# Antibody Fv variants against a Par3/HAL N-terminal domain-containing protein

The target was a Par3/HAL N-terminal domain-containing protein from Protostomia.

Target sequence: MKVSVRVRGEWLAVPCRDGRQTVRWLGEEALRRYMKLKPSSFLDGRTEKVYQVRKTRGGAIIDGDDIIRNVLDDNEFLSVGTCRAITEKQTRAPP

Starting Fv, with heavy (HC) and light (LC) chains each numbered sequentially: VH: EVQLVESGGGLVKPGGSLRLSCAASGFTFSSFYMHWVRQTPEKRLEWVATIDEDGDETYFPDSVKGRFTISRDNAKNSLYLQMNSLRAEDTAVYYCARDEGAGFDDADGGMDVWGQGTTVTVSS VL: DIVMTQTPLSLSVTPGQPASISCKSSQRHLYDYMILLVNWYLQKPGQSPQLLIYYTSNRESGVPDRFSGSGSGTDFTLKISRVEAEDVGVYYCMQVRLHKLTFGGGTKVEIK

Predicted starting complex, target first:
């Protein structure tokens, strides 16, 4: 199975194989693919972390401990929220 | 029923100003990114402004940046477009639209609800 | 800046026959796993635009199943399997892109 994941405004295809991984793994894999788009100067020794995964349409938050095939269908559209590990808190985080 | 109703269009001279309003009803207005999109006399659609849920972030194409301002009043379920230094090429029907695809840091242009439009004519 | 190119500019269709509209983006991607998404809108005569297809291939609620969207890379297609009189209007594609929503030039569909 495969899903489409938005990370910081970029849409990425993320293969999920048989969907036995967690939603947390899915978010981290999407972030990993996103980070490949950035030059090494962007990284500056900082680590991005996933803090939330949700369905893009409708906004339903998905628990990171859920198993992908139990809560997602093939060709789902998801958004991943990220933050930097050593900076001030992300200013666009939900209140 | 979900509705968007634009108002405030009219005839204005080049260099003038106009403020458009959009009244929203039938949904939780404060939960959605909102857009202004205009349709030229040639029937081309052009995105002109986006605003996030609470009004903290706004976005514009270069063609209107610095001349147009988007704002919202969530207590009144209202969206606004302030247009300054108007030019003939700003002549269009202006629509407000709701973005259903909105999320964390972004809007995807899933404009699922559009208003009826309000006409702005910039002419000498 | 990104350009969305629609073809044809206009289309005359016999009722009950299929129609196909093409939309191409000038945007390029560095990696195969990067994807471009397109929405499709219909503006019927005297009406506001209405969303038909979101994220390339998903029908909006209430849209008949004779409408289908497809595409990959930079090339996208809207198909109408059997054109009806109520399908007359101008069809627009729009690239789904962060802070840079970009419409195609439109395709006018008429019944002949």
């Amino acid at each position: 199975m495969k899903v489409s994941v938005r990370v910081r405004g970029e849409w990425l295809a993320v293969p999920c194989r048989d969907g036995r991984q967690t939603v947390r793994w899915l978010g981290e894999e999407a972030l990993r693919r996103y980070m490949k788009l950035k030059p090494s100067s962007f990284l500056d020794g900082r680590t991005e972390k996933v803090y939330q995964v949700r369905k893009t349409r409708g906004g339903a938050i998905i628990d990171g401990d859920d198993i992908i095939r139990n809560v997602l269908d093939d060709n789902e559209f998801l958004s991943v929220g990220t933050c930097r590990a050593i900076t001030e808190k992300q200013t666009r985080a939900p209140p | 029923e979900v509705q968007l109703v634009e108002s405030g269009g009219g005839l204005v001279k080049p260099g003038g100003s106009l403020r458009l309003s959009c009244a929203a009803s039938g949904f939780t207005f404060s939960s959605f990114y909102m857009h202004w999109v205009r349709q030229t006399p040639e029937k081309r659609l052009e995105w002109v402004a986006t605003i996030d849920e609470d009004g903290d972030e706004t976005y514009f194409p270069d063609s209107v940046k610095g001349r147009f301002t988007i704002s919202r009043d969530n207590a009144k379920n209202s969206l606004y477009l302030q247009m300054n230094s108007l030019r003939a090429e700003d002549t269009a029907v202006y629509y407000c639209a709701r973005d259903e695809g909105a999320g964390f840091d972004d809007a995807d242009g899933g404009m699922d609800v559009w208003g009826q439009g309000t006409t702005v004519t910039v002419s000498s | 800046d990104i350009v969305m190119t629609q073809t044809p500019l206009s289309l005359s269709v016999t009722p009950g026959q299929p129609a196909s509209i093409s939309c191409k983006s000038s945007q390029r991607h560095l990696y195969d796993y990067m994807i471009l998404l397109v929405n499709w809108y219909l503006q019927k005569p005297g009406q506001s635009p209405q969303l038909l297809i979101y994220y390339t291939s998903n029908r909006e609620s209430g849209v008949p199943d004779r409408f289908s969207g497809s595409g990959s890379g930079t090339d996208f297609t809207l198909k109408i399997s059997r054109v009806e009189a109520e399908d007359v209007g101008v069809y627009y594609c729009m690239q789904v892109r962060l802070h840079k929503l970009t419409f195609g030039g439109g395709t006018k569909v008429e019944i002949k």

All structures and outcomes here were predicted by computation, and none was measured in an experiment.

## 1. HC D105Y/LC Y55D

HC D105Y/LC Y55D scored below the starting design. In CDR-L2, LC Y55 had rested against target W11, T56, R57 and F77; aspartate kept only W11 and paired with R6. Previously free, HC position 105 reached target P94 and P95 as tyrosine. The pose shifted, and the lost aromatic packing probably outweighed these additions.

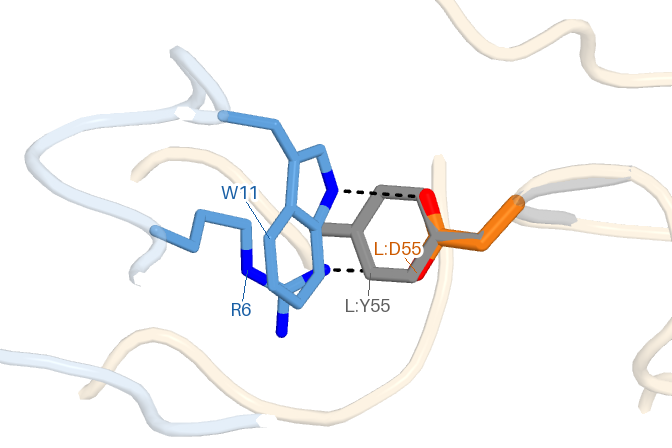
LC Y55D near target R6 and W11, with the old binder laid onto the new pose (old side chain gray, new orange, target blue). Here and below, any dashes link polar atoms that lie close in one sampled model; the text counts only contacts that most of the models share.

## 2. HC D52Q/LC Y55I

HC D52Q/LC Y55I gave a large predicted loss. The mutations removed the CDR-H2 charge that had paired with target R92 and the ring beside target W11 and F77. The complex could not be modelled reliably, so the new contacts were unknown.

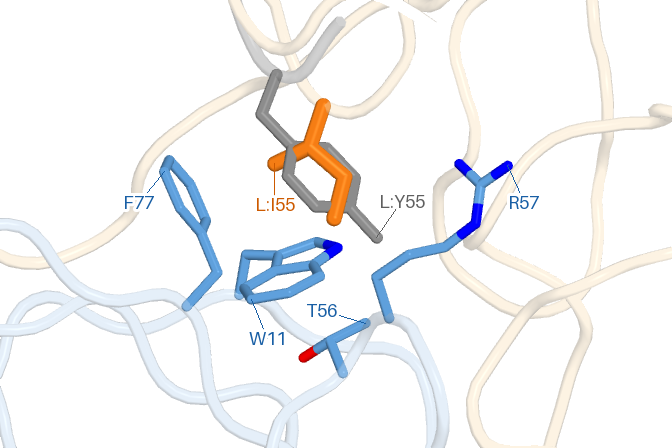
LC Y55I with target W11, T56, R57 and F77.

## 3. HC G101E

HC G101E ranked level with the start and was not kept. Where the CDR-H3 glycine had only grazed the target, glutamate formed a salt bridge with R6 and touched T56. The pose moved, however, and HC F104 left target Y51, Q52 and V80, possibly cancelling the benefit.

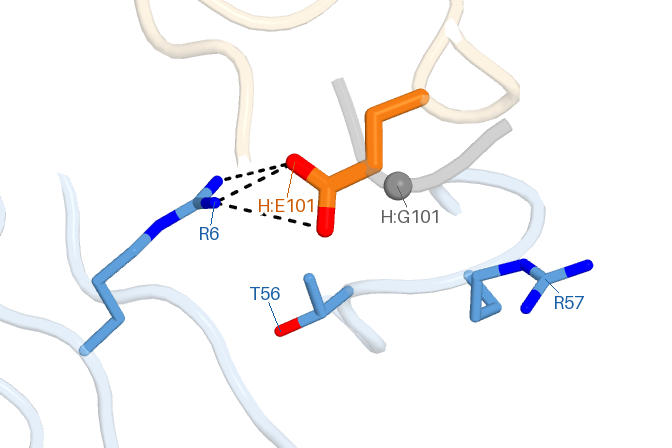
HC G101E beside target R6, T56 and R57.

## 4. LC Y33N

LC Y33N left predicted binding about the same and was set aside. This CDR-L1 position lost its contacts with target L12 and R33 but kept its backbone hydrogen bond to A13, suggesting that the ring contributed little.

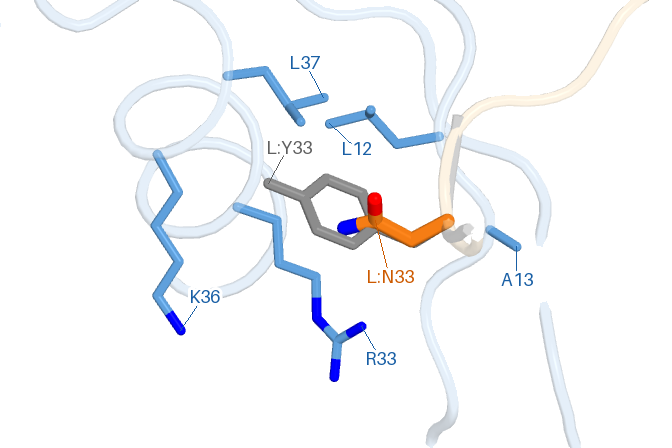
LC Y33N among target L12, A13, R33, K36 and L37.

## 5. HC D108K/LC L98Y

HC D108K/LC L98Y scored on a par with the start, which remained the current lead. Reversing the CDR-H3 charge exchanged contacts with target R6 and W11 for T56. In CDR-L3, where leucine had leaned on target G9, tyrosine hydrogen-bonded to G9 and E10. Gains and losses may have balanced.

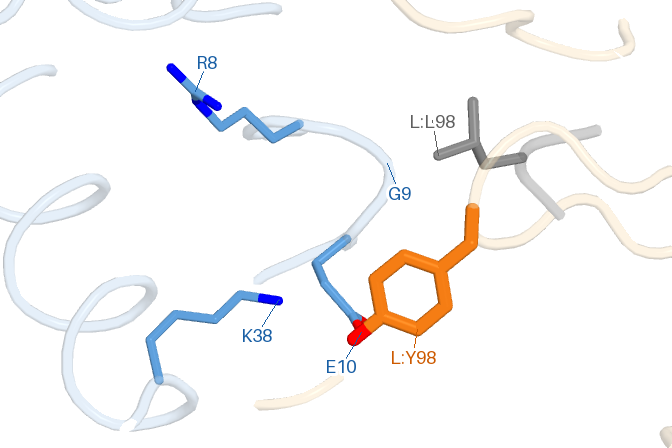
LC L98Y near target R8, G9, E10 and K38.

## 6. HC S31N/D106E

HC S31N/D106E was predicted to bind more tightly and became the current lead. HC position 31, in CDR-H1, made no stable contact before or after. In CDR-H3, glutamate settled against target R6 and G9, which aspartate had only brushed. The extra reach probably helped, although HC E100 lost its salt bridge to target R57.

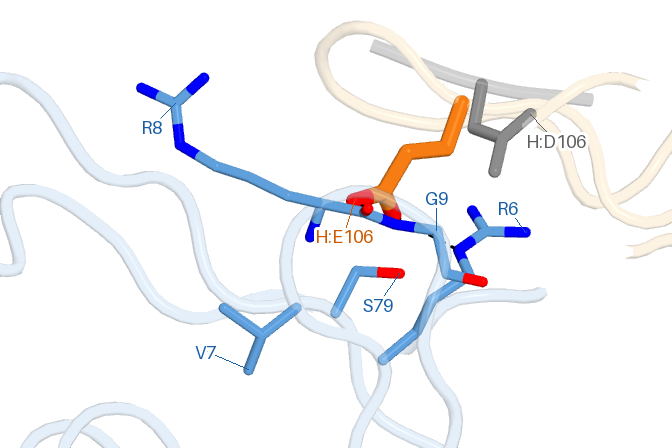
HC D106E with target R6, V7, R8, G9 and S79.

## 7. HC D108W/LC Y54Q

HC D108W/LC Y54Q ranked far lower than the current lead. Tryptophan touched target G9, replacing an aspartate loosely placed near R6 and T56. Glutamine gave up the framework tyrosine's contact with target R57. The pose shifted and HC F104 lost target Y51 and Q52; either the added bulk or the missing ring could have been responsible.

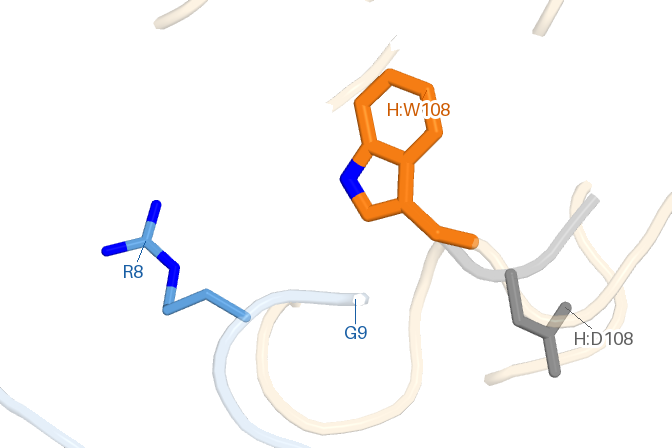
HC D108W near target R8 and G9, with the old binder overlaid on the new pose.

## 8. HC E106D

The reversion HC E106D produced a predicted loss. Aspartate made a salt bridge with target R6 and a hydrogen bond to G9, while HC F104 lost target Y51, so the contacts offered no clear explanation. Because HC N31 stayed in place, this step showed that glutamate was favored in its own right.

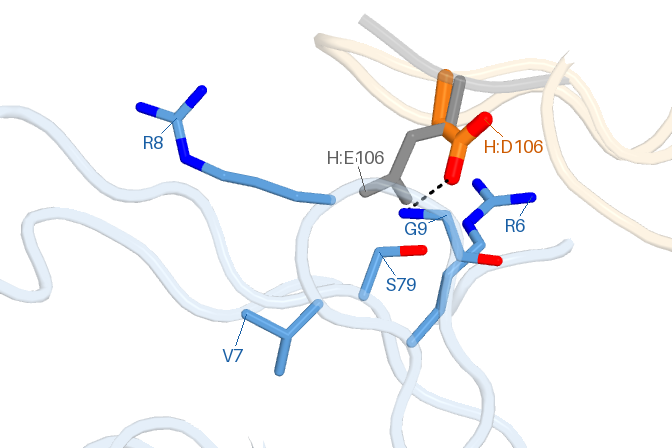
HC E106D beside target R6, V7, R8, G9 and S79.

## 9. LC Y54F/Y55W

With LC Y54F/Y55W, the Fv was predicted to bind more weakly. Phenylalanine still met target R57, and tryptophan still covered W11, T56, R57 and F77. These unchanged contacts did not explain the result, but keeping both positions aromatic was evidently not enough.

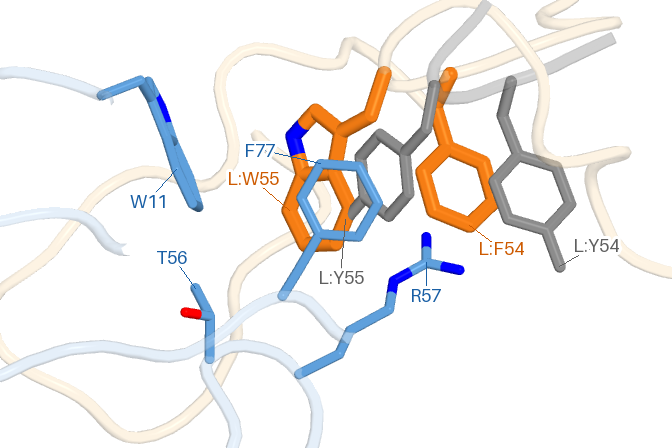
LC Y54F/Y55W against target W11, T56, R57 and F77.

## 10. HC G101F

HC G101F scored above the current lead and was carried forward. Glycine had only skimmed target T56, whereas phenylalanine lay against R57 and hydrogen-bonded to R6 through its backbone. HC E100 regained its salt bridge to target R57, though LC Y55 lost touch with that arginine. An aromatic face can suit arginine's flat, charged group, perhaps explaining why phenylalanine helped where glutamate had not.

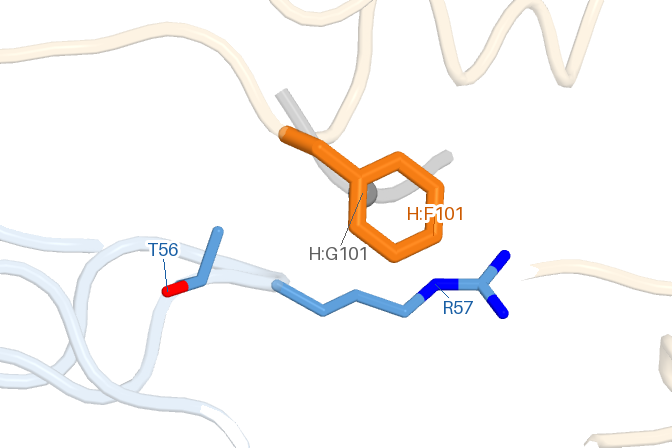
HC G101F with target T56 and R57.

## 11. HC A102L/D105F

A large predicted loss followed HC A102L/D105F. Both CDR-H3 positions had been marginal contacts; now leucine made a backbone hydrogen bond with target T56 and phenylalanine met K89. However, HC E100 and HC F101 lost backbone bonds to target G58 and R6, suggesting that the larger residues disturbed the loop.

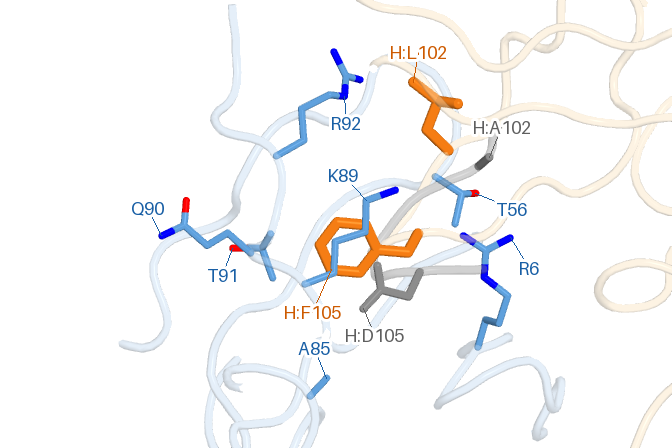
HC A102L/D105F among target R6, T56, A85, K89 and R92.

## 12. HC F104T/D112T

HC F104T/D112T ranked lower than the current lead. HC F104 had spread across target strand residues Y51, Q52, R54, S79, V80 and G81, but threonine reached only R54, probably being too small for this surface. HC position 112 also lost its faint contact with target R57, and HC E100 let go of R57 and G58.

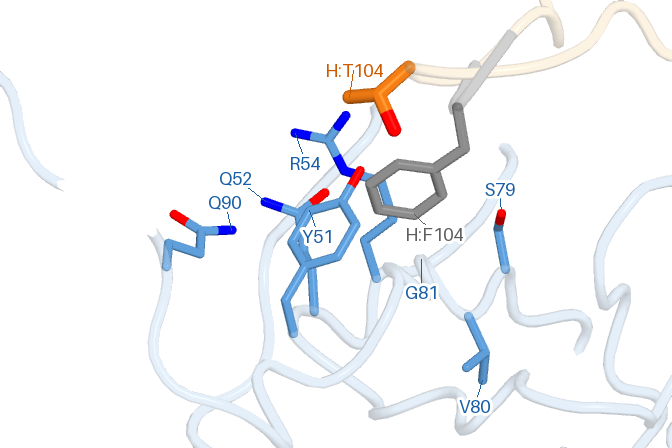
HC F104T facing target Y51, Q52, R54, S79, V80 and G81.

## 13. LC M34L

LC M34L made no appreciable difference to predicted binding and was not adopted. Both CDR-L1 side chains rested on L37 in the target's helix, which apparently accepted either hydrophobic partner.

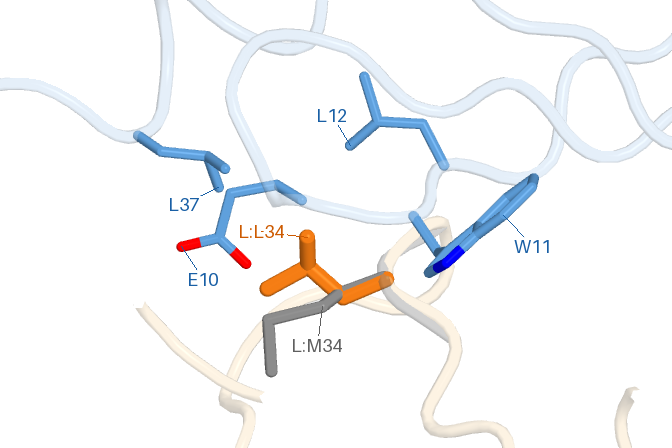
LC M34L near target E10, W11, L12 and L37.

## 14. HC F101V/D105F

HC F101V/D105F scored far below the current lead. Valine touched target T56 in place of R6 and R57. In a shifted pose, the formerly peripheral HC position 105 occupied much of the surface used by HC F104, which lost target Q52 and S79. The neighboring rings may have competed for one site.

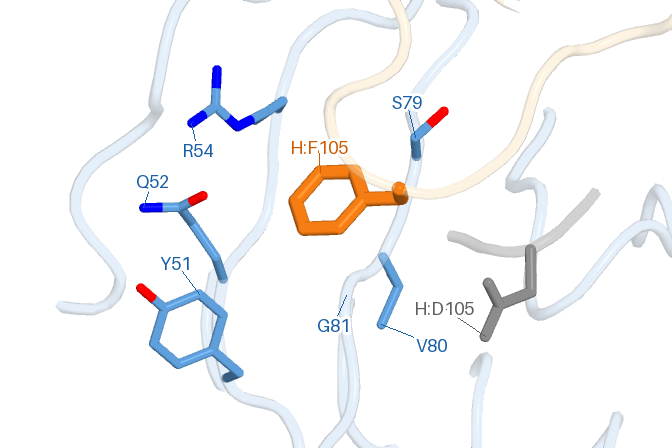
HC D105F at target Y51, Q52, R54, S79, V80 and G81, with the old binder overlaid on the new pose.

## 15. HC E100D/LC Y31G

HC E100D/LC Y31G brought a predicted gain and became the current lead. The shorter acid kept its bonds to target R57 and G58 and added a salt bridge with R92, while HC D112 also paired with R57. Glycine in CDR-L1 surrendered most of the contact with target L37. Improved charge pairing plausibly outweighed this, although neither mutation was tested alone.

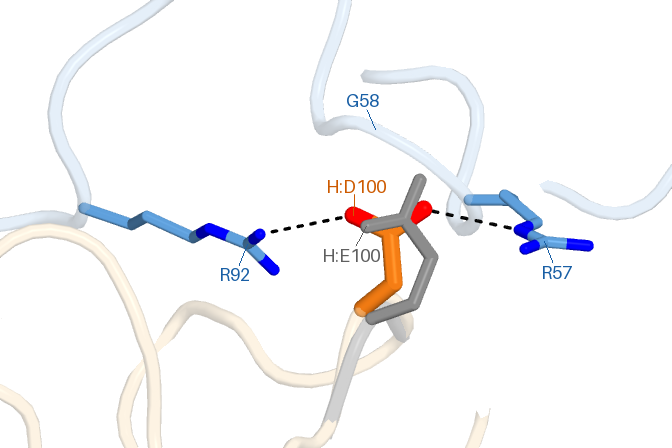
HC E100D with target R57, G58 and R92.

## 16. HC D52Y/LC Y55F

Weaker binding was predicted for HC D52Y/LC Y55F. HC D52 had by now paired with target K89, and tyrosine found no lasting partner. LC F55 preserved the contacts with target W11, T56 and F77. The lost charge seemed the likelier cause, though the missing hydroxyl could not be excluded.

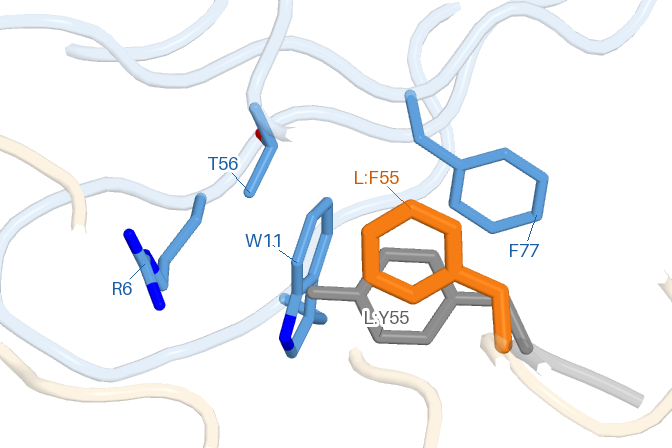
LC Y55F beside target R6, W11, T56 and F77.

## 17. LC D32S/I35L

LC D32S/I35L was predicted to bind much more weakly. In CDR-L1, serine lost a glancing contact with target L37. Leucine kept isoleucine's contacts with target W11 and L12 and added S4 and A13. HC E106 lost its backbone bond to target R6, but the contacts did not account for so large a drop.

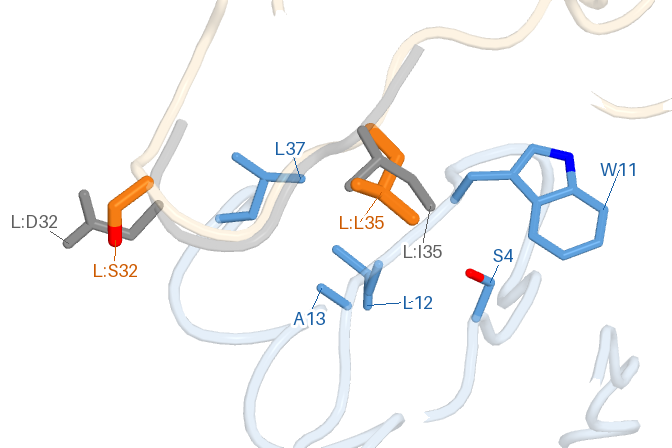
LC D32S/I35L among target S4, W11, L12, A13 and L37.

## 18. HC D112E

HC D112E ranked below the current lead. The CDR-H3 salt bridge to target R57 survived, but HC D100 lost its bonds to R57 and G58. The longer acid may have displaced it from their shared arginine.

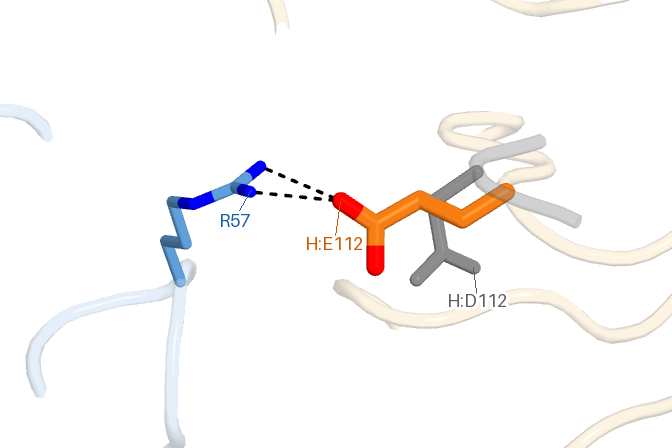
HC D112E with target R57.

## The final design and what the predictions favored

The best design came from step 15, carried HC S31N/E100D/G101F/D106E and LC Y31G, and ranked far above the start, with a confidently predicted interface.

Final sequence: VH: EVQLVESGGGLVKPGGSLRLSCAASGFTFSNFYMHWVRQTPEKRLEWVATIDEDGDETYFPDSVKGRFTISRDNAKNSLYLQMNSLRAEDTAVYYCARDDFAGFDEADGGMDVWGQGTTVTVSS VL: DIVMTQTPLSLSVTPGQPASISCKSSQRHLGDYMILLVNWYLQKPGQSPQLLIYYTSNRESGVPDRFSGSGSGTDFTLKISRVEAEDVGVYYCMQVRLHKLTFGGGTKVEIK

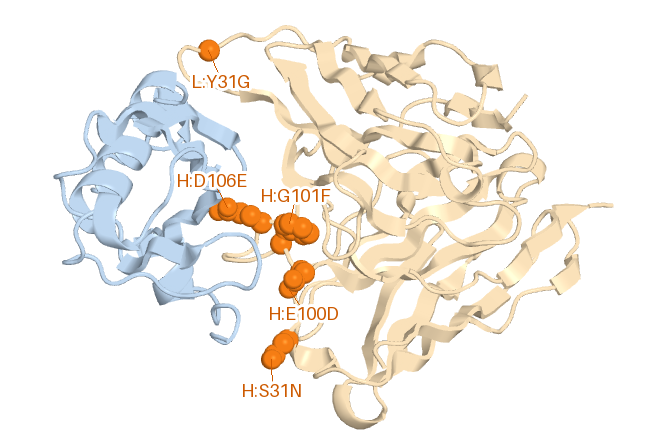
The final complex, with the target pale blue, the binder pale orange and side chains that differ from the start as orange spheres.

The predictions favored an acidic heavy chain facing the target's basic residues: HC D100 and HC D112 at R57, HC E106 at R6, and HC D52 at K89. Length mattered as well as charge, with glutamate preferred at HC 106 and aspartate at HC 112.

Aromatic residues supplied much of the modelled packing: HC F101 and LC Y54 against target R57, HC F104 across the target's strands, and LC Y55 on target W11 and F77. CDR-L1 made backbone bonds to target W11 and A13 and tolerated LC Y33N and LC M34L, but not LC D32S/I35L.

The predictions argued against replacing LC Y55, neutralizing HC D52, shrinking HC F101 or HC F104, and placing an aromatic residue at HC 105, although each was tried only alongside another mutation. New contacts generally did not pay when they displaced existing CDR-H3 interactions.